A methionine on a helix of the target, a DUF2383 domain-containing protein, lies against a phenylalanine, a tryptophan and a leucine from the starting design, a 64-residue minibinder with three helices. All structures and binding effects described here are computed predictions, not measurements.

Target sequence: MDKNEALIQEVYKNTKMGGDSIIDLIDRANDPKFRSEMTSELESYRRFSEEASRRLQERGLKPTELTATAKMGAKLGMAFNTLLDTTTSHLAELMINGATMGIIDLEKKLNDGTYSCDAKNLAEDVLKFEKSTVERLGEFL

Starting binder: MSEEQLKELKKLGRQYIRLTAEFFKEFKRENGYLPGWNDLIDFEQNDPEVQKVFADMLDILNQD

Modelled complex:
């Protein structure tokens, strides 16, 4: 697989997981301001996933879906962490941790190779979004 | 869901949290930074104890 295609696939996977995590948590969130932040983040994750998907399709590729095991782990992790505590602070902590893990994945991928400006700029835009998300969520801790 | 099923799910959840917390600690000690999603997924796919927790969870969730 082309390095640029692999980076765009990583962006898709990263942002799809971010959006799906919000979908899994939002019904547990009761604070209207926190729900508004979650909705805004979900919209952003979806826009990035759609852009990554669009670029892959232009290259004759399909977005790589998460494996069944990865989907299961993410869903079970969220379910287990919310069984005992659905306070806004705890949900914000879970989202911060998830975004931070996404940041780590993208930084490692970007450091692992050299990319076209086009693919690199997409990944860096997602990094900026995820880092700003962590900052904004900190206000709900 | 029965009371007994919920009790078992909570027990499995605590086990999952303990296993992943141990992984995060060991990963950071070994690598100098926290794991990403790709690192966690690889751990979960290959760790027999996590796999057992997932299987036991699915057994409960698939009960009628």
């Amino acid at each position: 697989m082309d390095k640029n295609e692999a980076l765009i696939q990583e962006v898709y996977k990263n942002t799809k997981m971010g959006g799906d995590s919000i979908i899994d948590l939002i019904d547990r969130a009761n604070d209207p301001k926190f729900r508004s932040e979650m909705t805004s983040e979900l919209e952003s994750y979806r826009r990035f996933s759609e852009e990554a998907s669009r670029r892959l399709q232009e290259r004759g590729l399909k977005p790589t879906e998460l494996t069944a095991t990865a989907k299961m782990g993410a869903k079970l992790g969220m379910a287990f962490n919310t069984l005992l505590d659905t306070t806004t602070s705890h949900l914000a902590e879970l989202m911060i941790n998830g975004a931070t893990m996404g940041i780590i994945d993208l930084e490692k991928k970007l450091n692992d190779g050299t990319y076209s400006c086009d693919a690199k700029n997409l990944a860096e835009d997602v990094l900026k979004f995820e880092k700003s998300t962590v900052e904004r969520l900190g206000e709900f801790l | 869901m029965s009371e007994e099923q919920l009790k078992e799910l909570k027990k499995l959840g605590r086990q999952y949290i303990r296993l992943t917390a141990e992984f995060f600690k060991e990963f950071k000690r070994e690598n100098g930074y926290l794991p990403g999603w790709n690192d966690l997924i690889d751990f979960e796919q290959n760790d027999p104890e996590v796999q057992k927790v997932f299987a036991d969870m699915l057994d409960i969730l698939n009960q009628d």

That methionine is Met101, and its binder partners are Phe24, Trp37 and Leu40. Each variant is built on the current lead, initially the starting design, and compared with it.

## Variant 1: Y16L

Can leucine replace the binder's Tyr16 in helix 1?

Result: Predicted binding is weaker. Tyr16 rests on target Gly77, which leucine only grazes, although binder Leu58 gains contact with target Leu76. Glycine leaves an open patch on a helix, and a broad ring probably covers it better than a shorter, branched side chain.

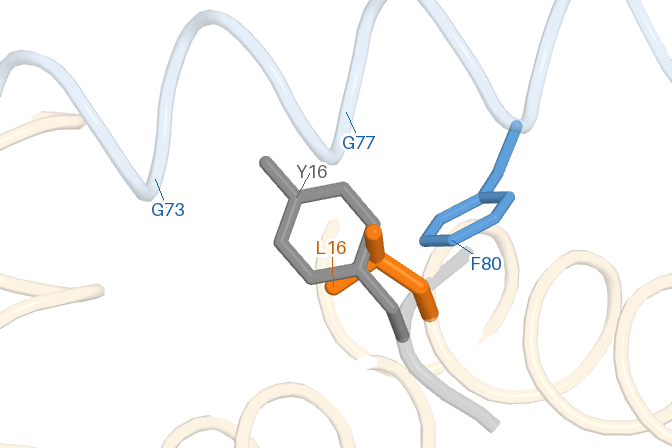
Y16L is shown near target Gly73, Gly77 and Phe80, with the old side chain gray, the new one orange and target residues blue. In every panel, a dashed line is a polar contact in that particular model; the text follows the consensus of the predictions, so the two can differ.

## Variant 2: Y16K/Q45R

What happens when positive charges replace the binder's Tyr16 and, in helix 2, Gln45?

Result: The modelled interface deteriorates sharply. Originally Tyr16 covers target Gly77 and Gln45 brushes target Thr67, but this variant cannot be placed reliably. Losing the ring may contribute, as Y16L suggests, though neither mutation is tested alone.

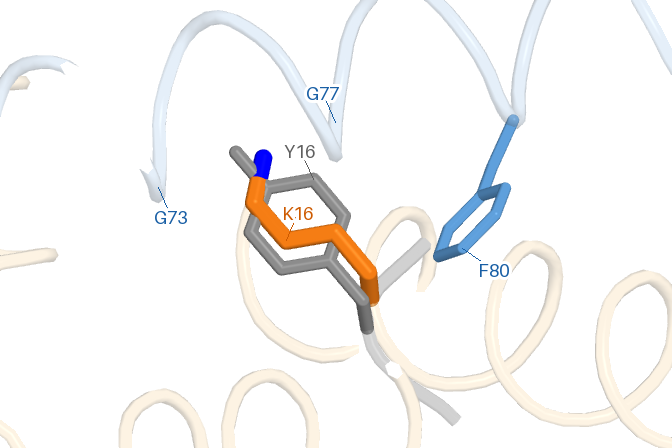
Y16K is shown with target Gly73, Gly77 and Phe80.

## Variant 3: G13N

How does asparagine fare in place of Gly13 in binder helix 1?

Result: It weakens predicted binding. Glycine lightly touches target Phe80, whereas asparagine lies against target Leu84. A polar amide may be poorly suited to these nonpolar neighbours.

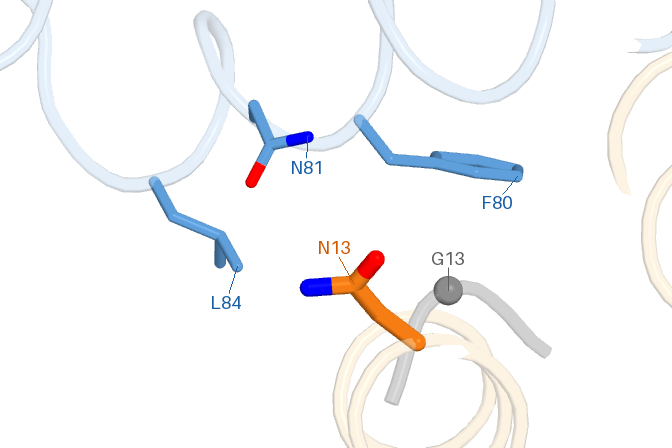
G13N appears beside target Phe80, Asn81 and Leu84.

## Variant 4: G36W

What does tryptophan do at Gly36, in the binder loop before helix 2?

Result: Predicted binding is far weaker. Gly36 skims target Met101, Ile104 and Asp105, and with tryptophan no dependable binding arrangement emerges. The loop may need glycine's small size or its unusual backbone freedom.

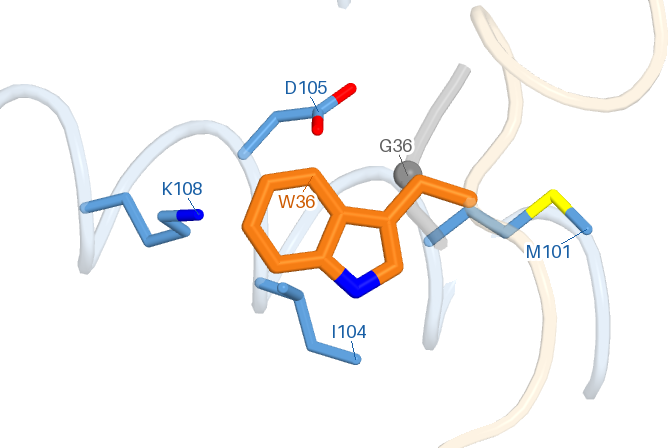
G36W is drawn with target Met101, Ile104, Asp105 and Lys108.

## Variant 5: L12I

Does exchanging Leu12 for its isomer in binder helix 1 matter?

Result: Predicted binding is essentially unchanged, and the mutation is not kept. Neither side chain holds a consistent contact with the target, which probably explains the indifference.

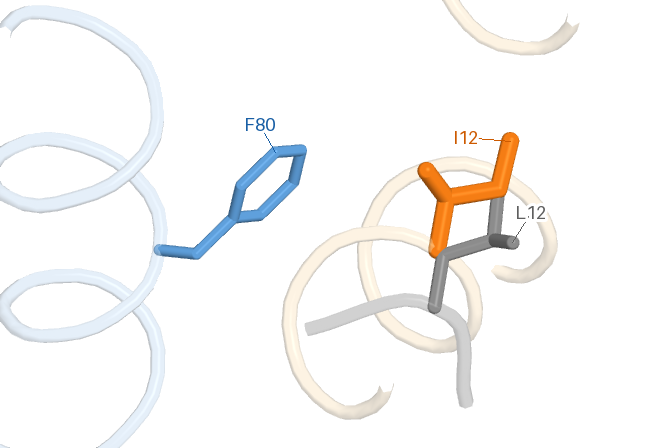
L12I is shown near target Phe80.

## Variant 6: F54D

What follows when aspartate replaces Phe54 in binder helix 3?

Result: The modelled interface deteriorates. The ring sits on target Gly73, while aspartate forms a salt bridge with target Lys75. The binder shifts, bringing its Tyr16 and Ile17 onto target Ala79 and its Trp37 onto target Leu76. These gains apparently cannot repay the loss of aromatic cover over the glycine.

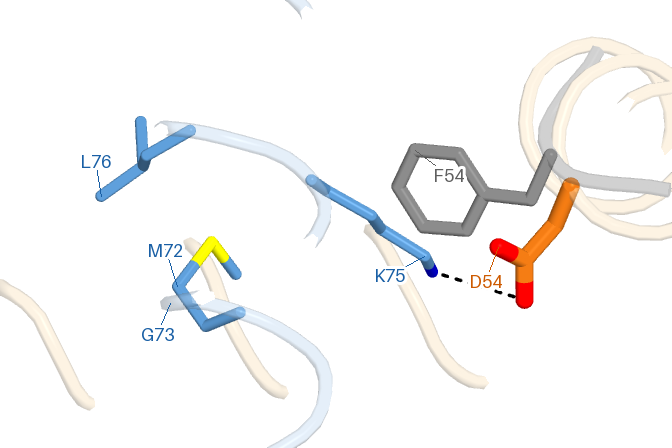
F54D appears with target Met72, Gly73, Lys75 and Leu76.

## Variant 7: E44Y/Q45R

How do tyrosine and arginine compare with Glu44 and Gln45 in binder helix 2?

Result: Together they give weaker predicted binding. Tyr44, like glutamate, only grazes target Gly73. Arg45 trades a faint contact with target Thr67 for packing against Thr69, and binder Leu9 reaches target Leu83. These contacts do not explain the decline.

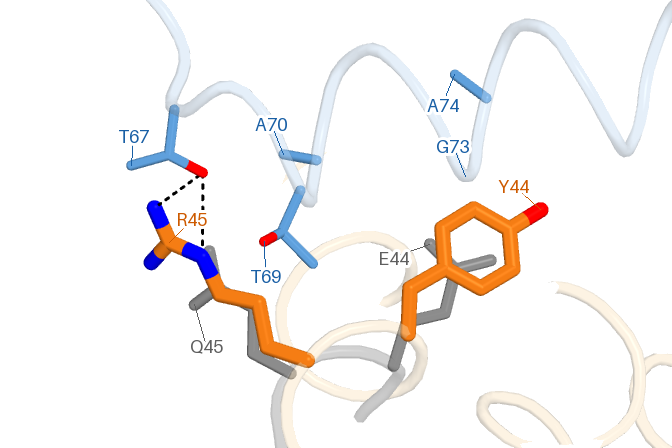
E44Y/Q45R is shown with target Thr67, Thr69, Ala70, Gly73 and Ala74.

## Variant 8: G36S

Can a small residue, serine, stand in for the binder's Gly36?

Result: The modelled interface deteriorates severely. Glycine's light contacts with target Met101, Ile104 and Asp105 give way to an uncertain placement of the binder. Since serine and tryptophan both do this, the loop probably needs a glycine backbone shape or lacks room for even a small side chain.

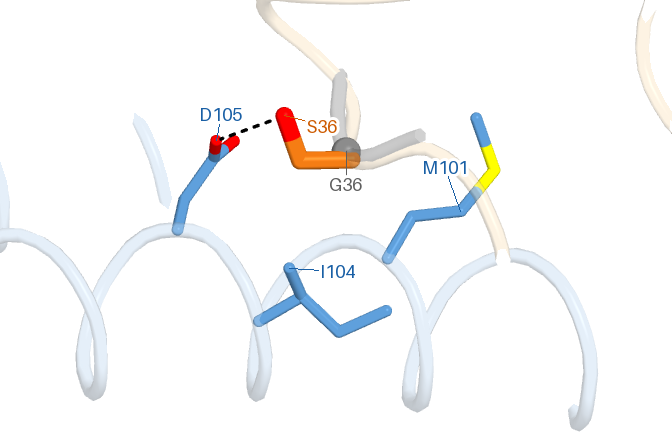
G36S is drawn beside target Met101, Ile104 and Asp105.

## Variant 9: E44D

What is the effect of shortening the binder's Glu44 while keeping its charge?

Result: Predicted binding stays about level, so the starting design remains the current lead. Glutamate brushes target Gly73, and aspartate brushes both Gly73 and Thr69. Neither acid seems to engage the target enough for its length to matter.

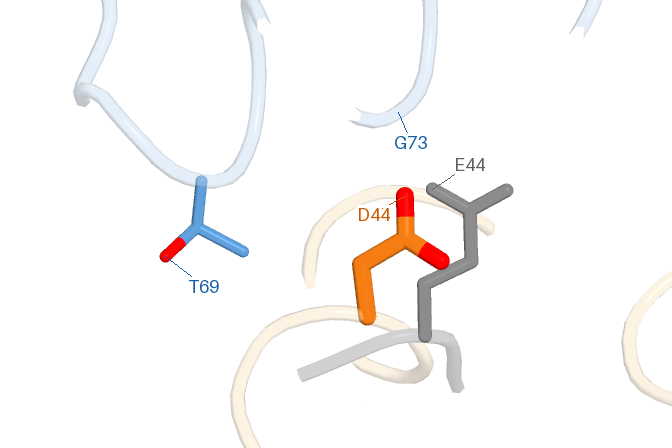
E44D appears near target Thr69 and Gly73.

## Variant 10: N38L/I41E

What if, in binder helix 2, Asn38 becomes nonpolar and Ile41 becomes acidic?

Result: Predicted binding is weaker. Leu38 keeps the packing and backbone hydrogen bond with target Asp105 but loses asparagine's hydrogen bonds to target Glu10 and Lys13. Glu41 still meets target Ala70 and adds a hydrogen bond to Thr67. The lost bonds are a plausible cause, but the new charge could also be responsible.

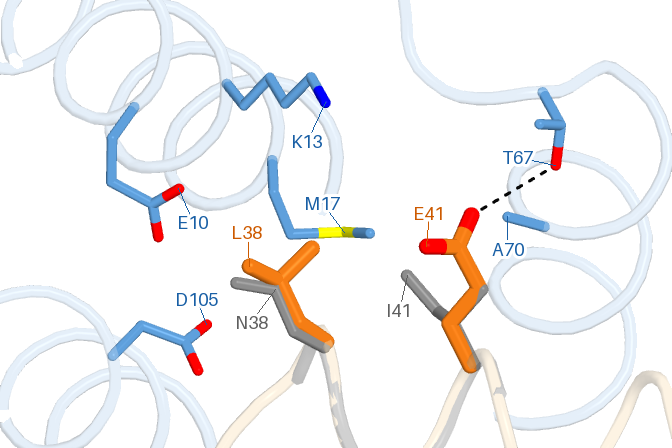
N38L/I41E is shown with target Glu10, Lys13, Met17, Thr67, Ala70 and Asp105.

## Variant 11: M57Y

How does tyrosine fare in place of Met57 in binder helix 3?

Result: The modelled interface improves, and this variant becomes the current lead. Methionine lies against target Leu76, while tyrosine spans Leu76 and Phe80. Binder Leu12, Val53 and Phe54 also settle against Phe80, suggesting that the new ring helps gather a nonpolar cluster around it.

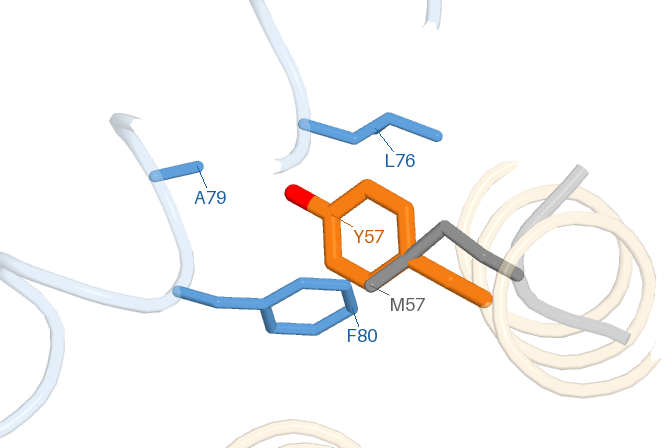
M57Y is drawn with target Leu76, Ala79 and Phe80.

## Variant 12: I17F/Y57M

What happens when phenylalanine replaces Ile17 in binder helix 1 and Tyr57 returns to methionine?

Result: Predicted binding is much weaker, so Tyr57 stays. Phe17 presses on target Phe80, where isoleucine only skims Phe80 and Asn81, and binder Leu6 reaches target Leu83. However, Met57 retains only target Leu76, and binder Val53 and Phe54 lose Phe80. The reversal probably undoes the cluster, and Phe17 may carry a cost of its own.

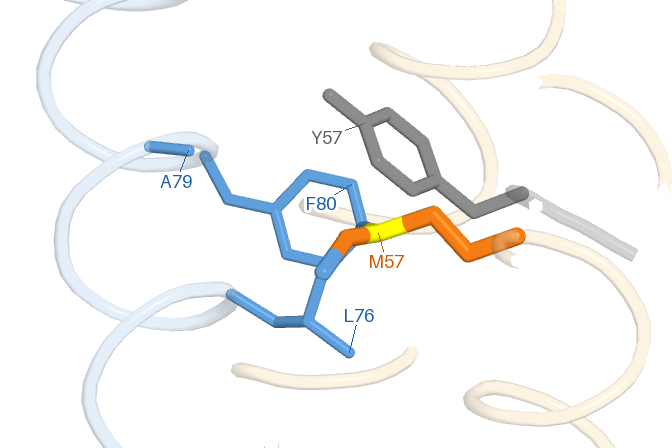
Y57M appears beside target Leu76, Ala79 and Phe80.

## Variant 13: G13A/V53A

What does alanine do at both Gly13 in binder helix 1 and Val53 in helix 3?

Result: Predicted binding is stronger, and both mutations join M57Y in the current lead. Ala13 nestles against target Phe80 and Leu83, which glycine hardly reaches. Ala53 preserves valine's contact with Phe80, and binder Leu58 gains target Leu76. Unlike asparagine's amide, a methyl group at position 13 plausibly suits this greasy patch, and alanine also favors helices. Still, neither mutation can be credited alone.

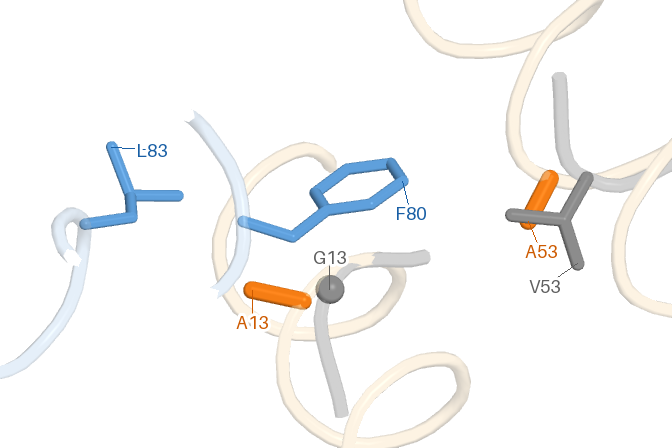
G13A/V53A is shown with target Phe80 and Leu83.

## Variant 14: P35F

Can phenylalanine replace Pro35 in the binder loop before helix 2?

Result: The modelled interface deteriorates greatly. Proline lightly touches target Met101 and Ile104. Phenylalanine packs against Met101, but binder Phe24 loses that same residue and binder Ile41 loses target Met17. Added bulk, or the loss of proline's rigidity, may disturb the surrounding fit.

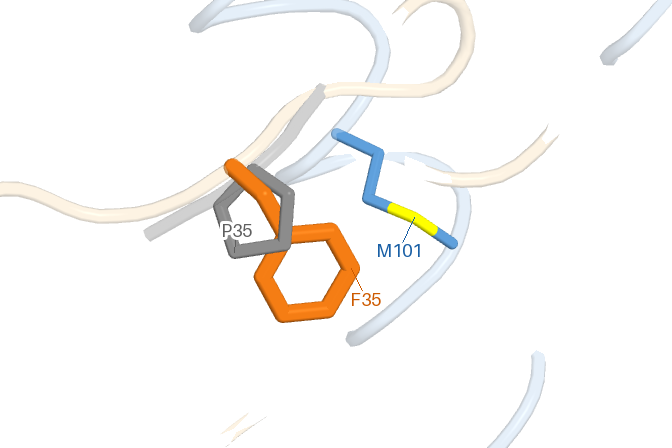
P35F is drawn next to target Met101.

## Variant 15: L40F

How does an aromatic ring compare with Leu40 in binder helix 2?

Result: Little changes in predicted binding, and leucine is retained. Both side chains rest on target Met101, which seems to accept either nonpolar shape. Binder Gln45 gains contacts with target Thr69 and Ala70 without evident benefit.

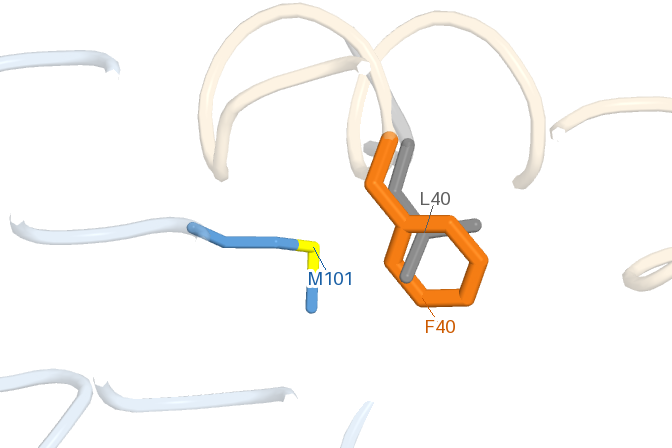
L40F appears with target Met101.

## Variant 16: F24M

What follows when flexible methionine replaces Phe24 in binder helix 1?

Result: Predicted binding holds roughly steady, and the current lead stands. Phe24 leans on target Met101, whereas Met24 makes no lasting target contact. That contact appears dispensable, so its loss alone is unlikely to explain P35F.

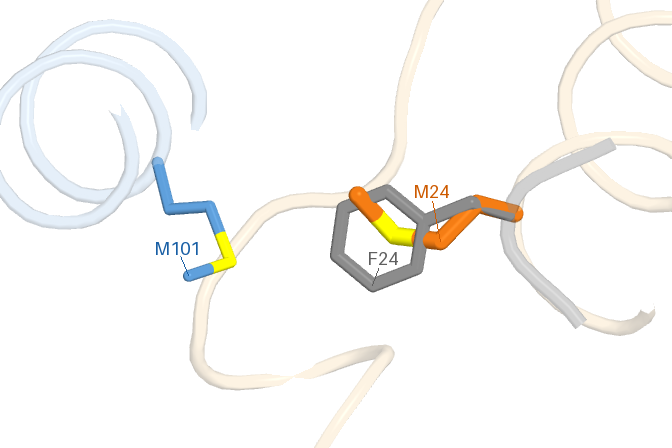
F24M is shown near target Met101.

## What the target wants

The best design overall carries G13A/V53A/M57Y. Its interface is modelled with confidence, and its predicted binding is far stronger than the starting design's.

Final binder: MSEEQLKELKKLARQYIRLTAEFFKEFKRENGYLPGWNDLIDFEQNDPEVQKAFADYLDILNQD

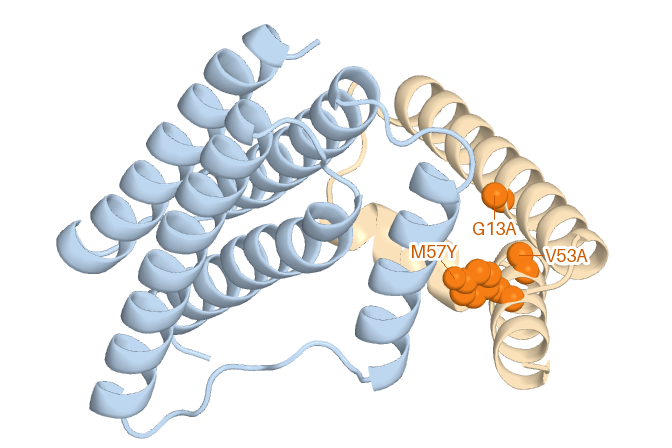
The whole final complex shows the target in pale blue and the binder in pale orange, with the G13A/V53A/M57Y side chains as orange spheres.

The predictions favor nonpolar packing around target Phe80 and its neighbours Leu76 and Leu83, supplied by an aromatic Tyr57 and small alanines at binder positions 13 and 53, the alanines tested only together. They also favor broad rings at binder positions 16 and 54, covering target Gly77 and Gly73.

Elsewhere, binder Trp37, which is never varied, lies against target Met17, Gly98 and Met101, and binder position 40 meets Met101 about equally well with leucine or phenylalanine. Binder Asn38 hydrogen-bonds to target Glu10 and Lys13, while binder Asp39, also unvaried, forms a salt bridge with target Lys108.

The predictions favor keeping the binder's loop residues Pro35 and Gly36, and they disfavor a polar amide at position 13, the N38L/I41E pair and removal of the rings at positions 16, 54 and 57. Added contacts alone, as in E44Y/Q45R, do not ensure stronger predicted binding.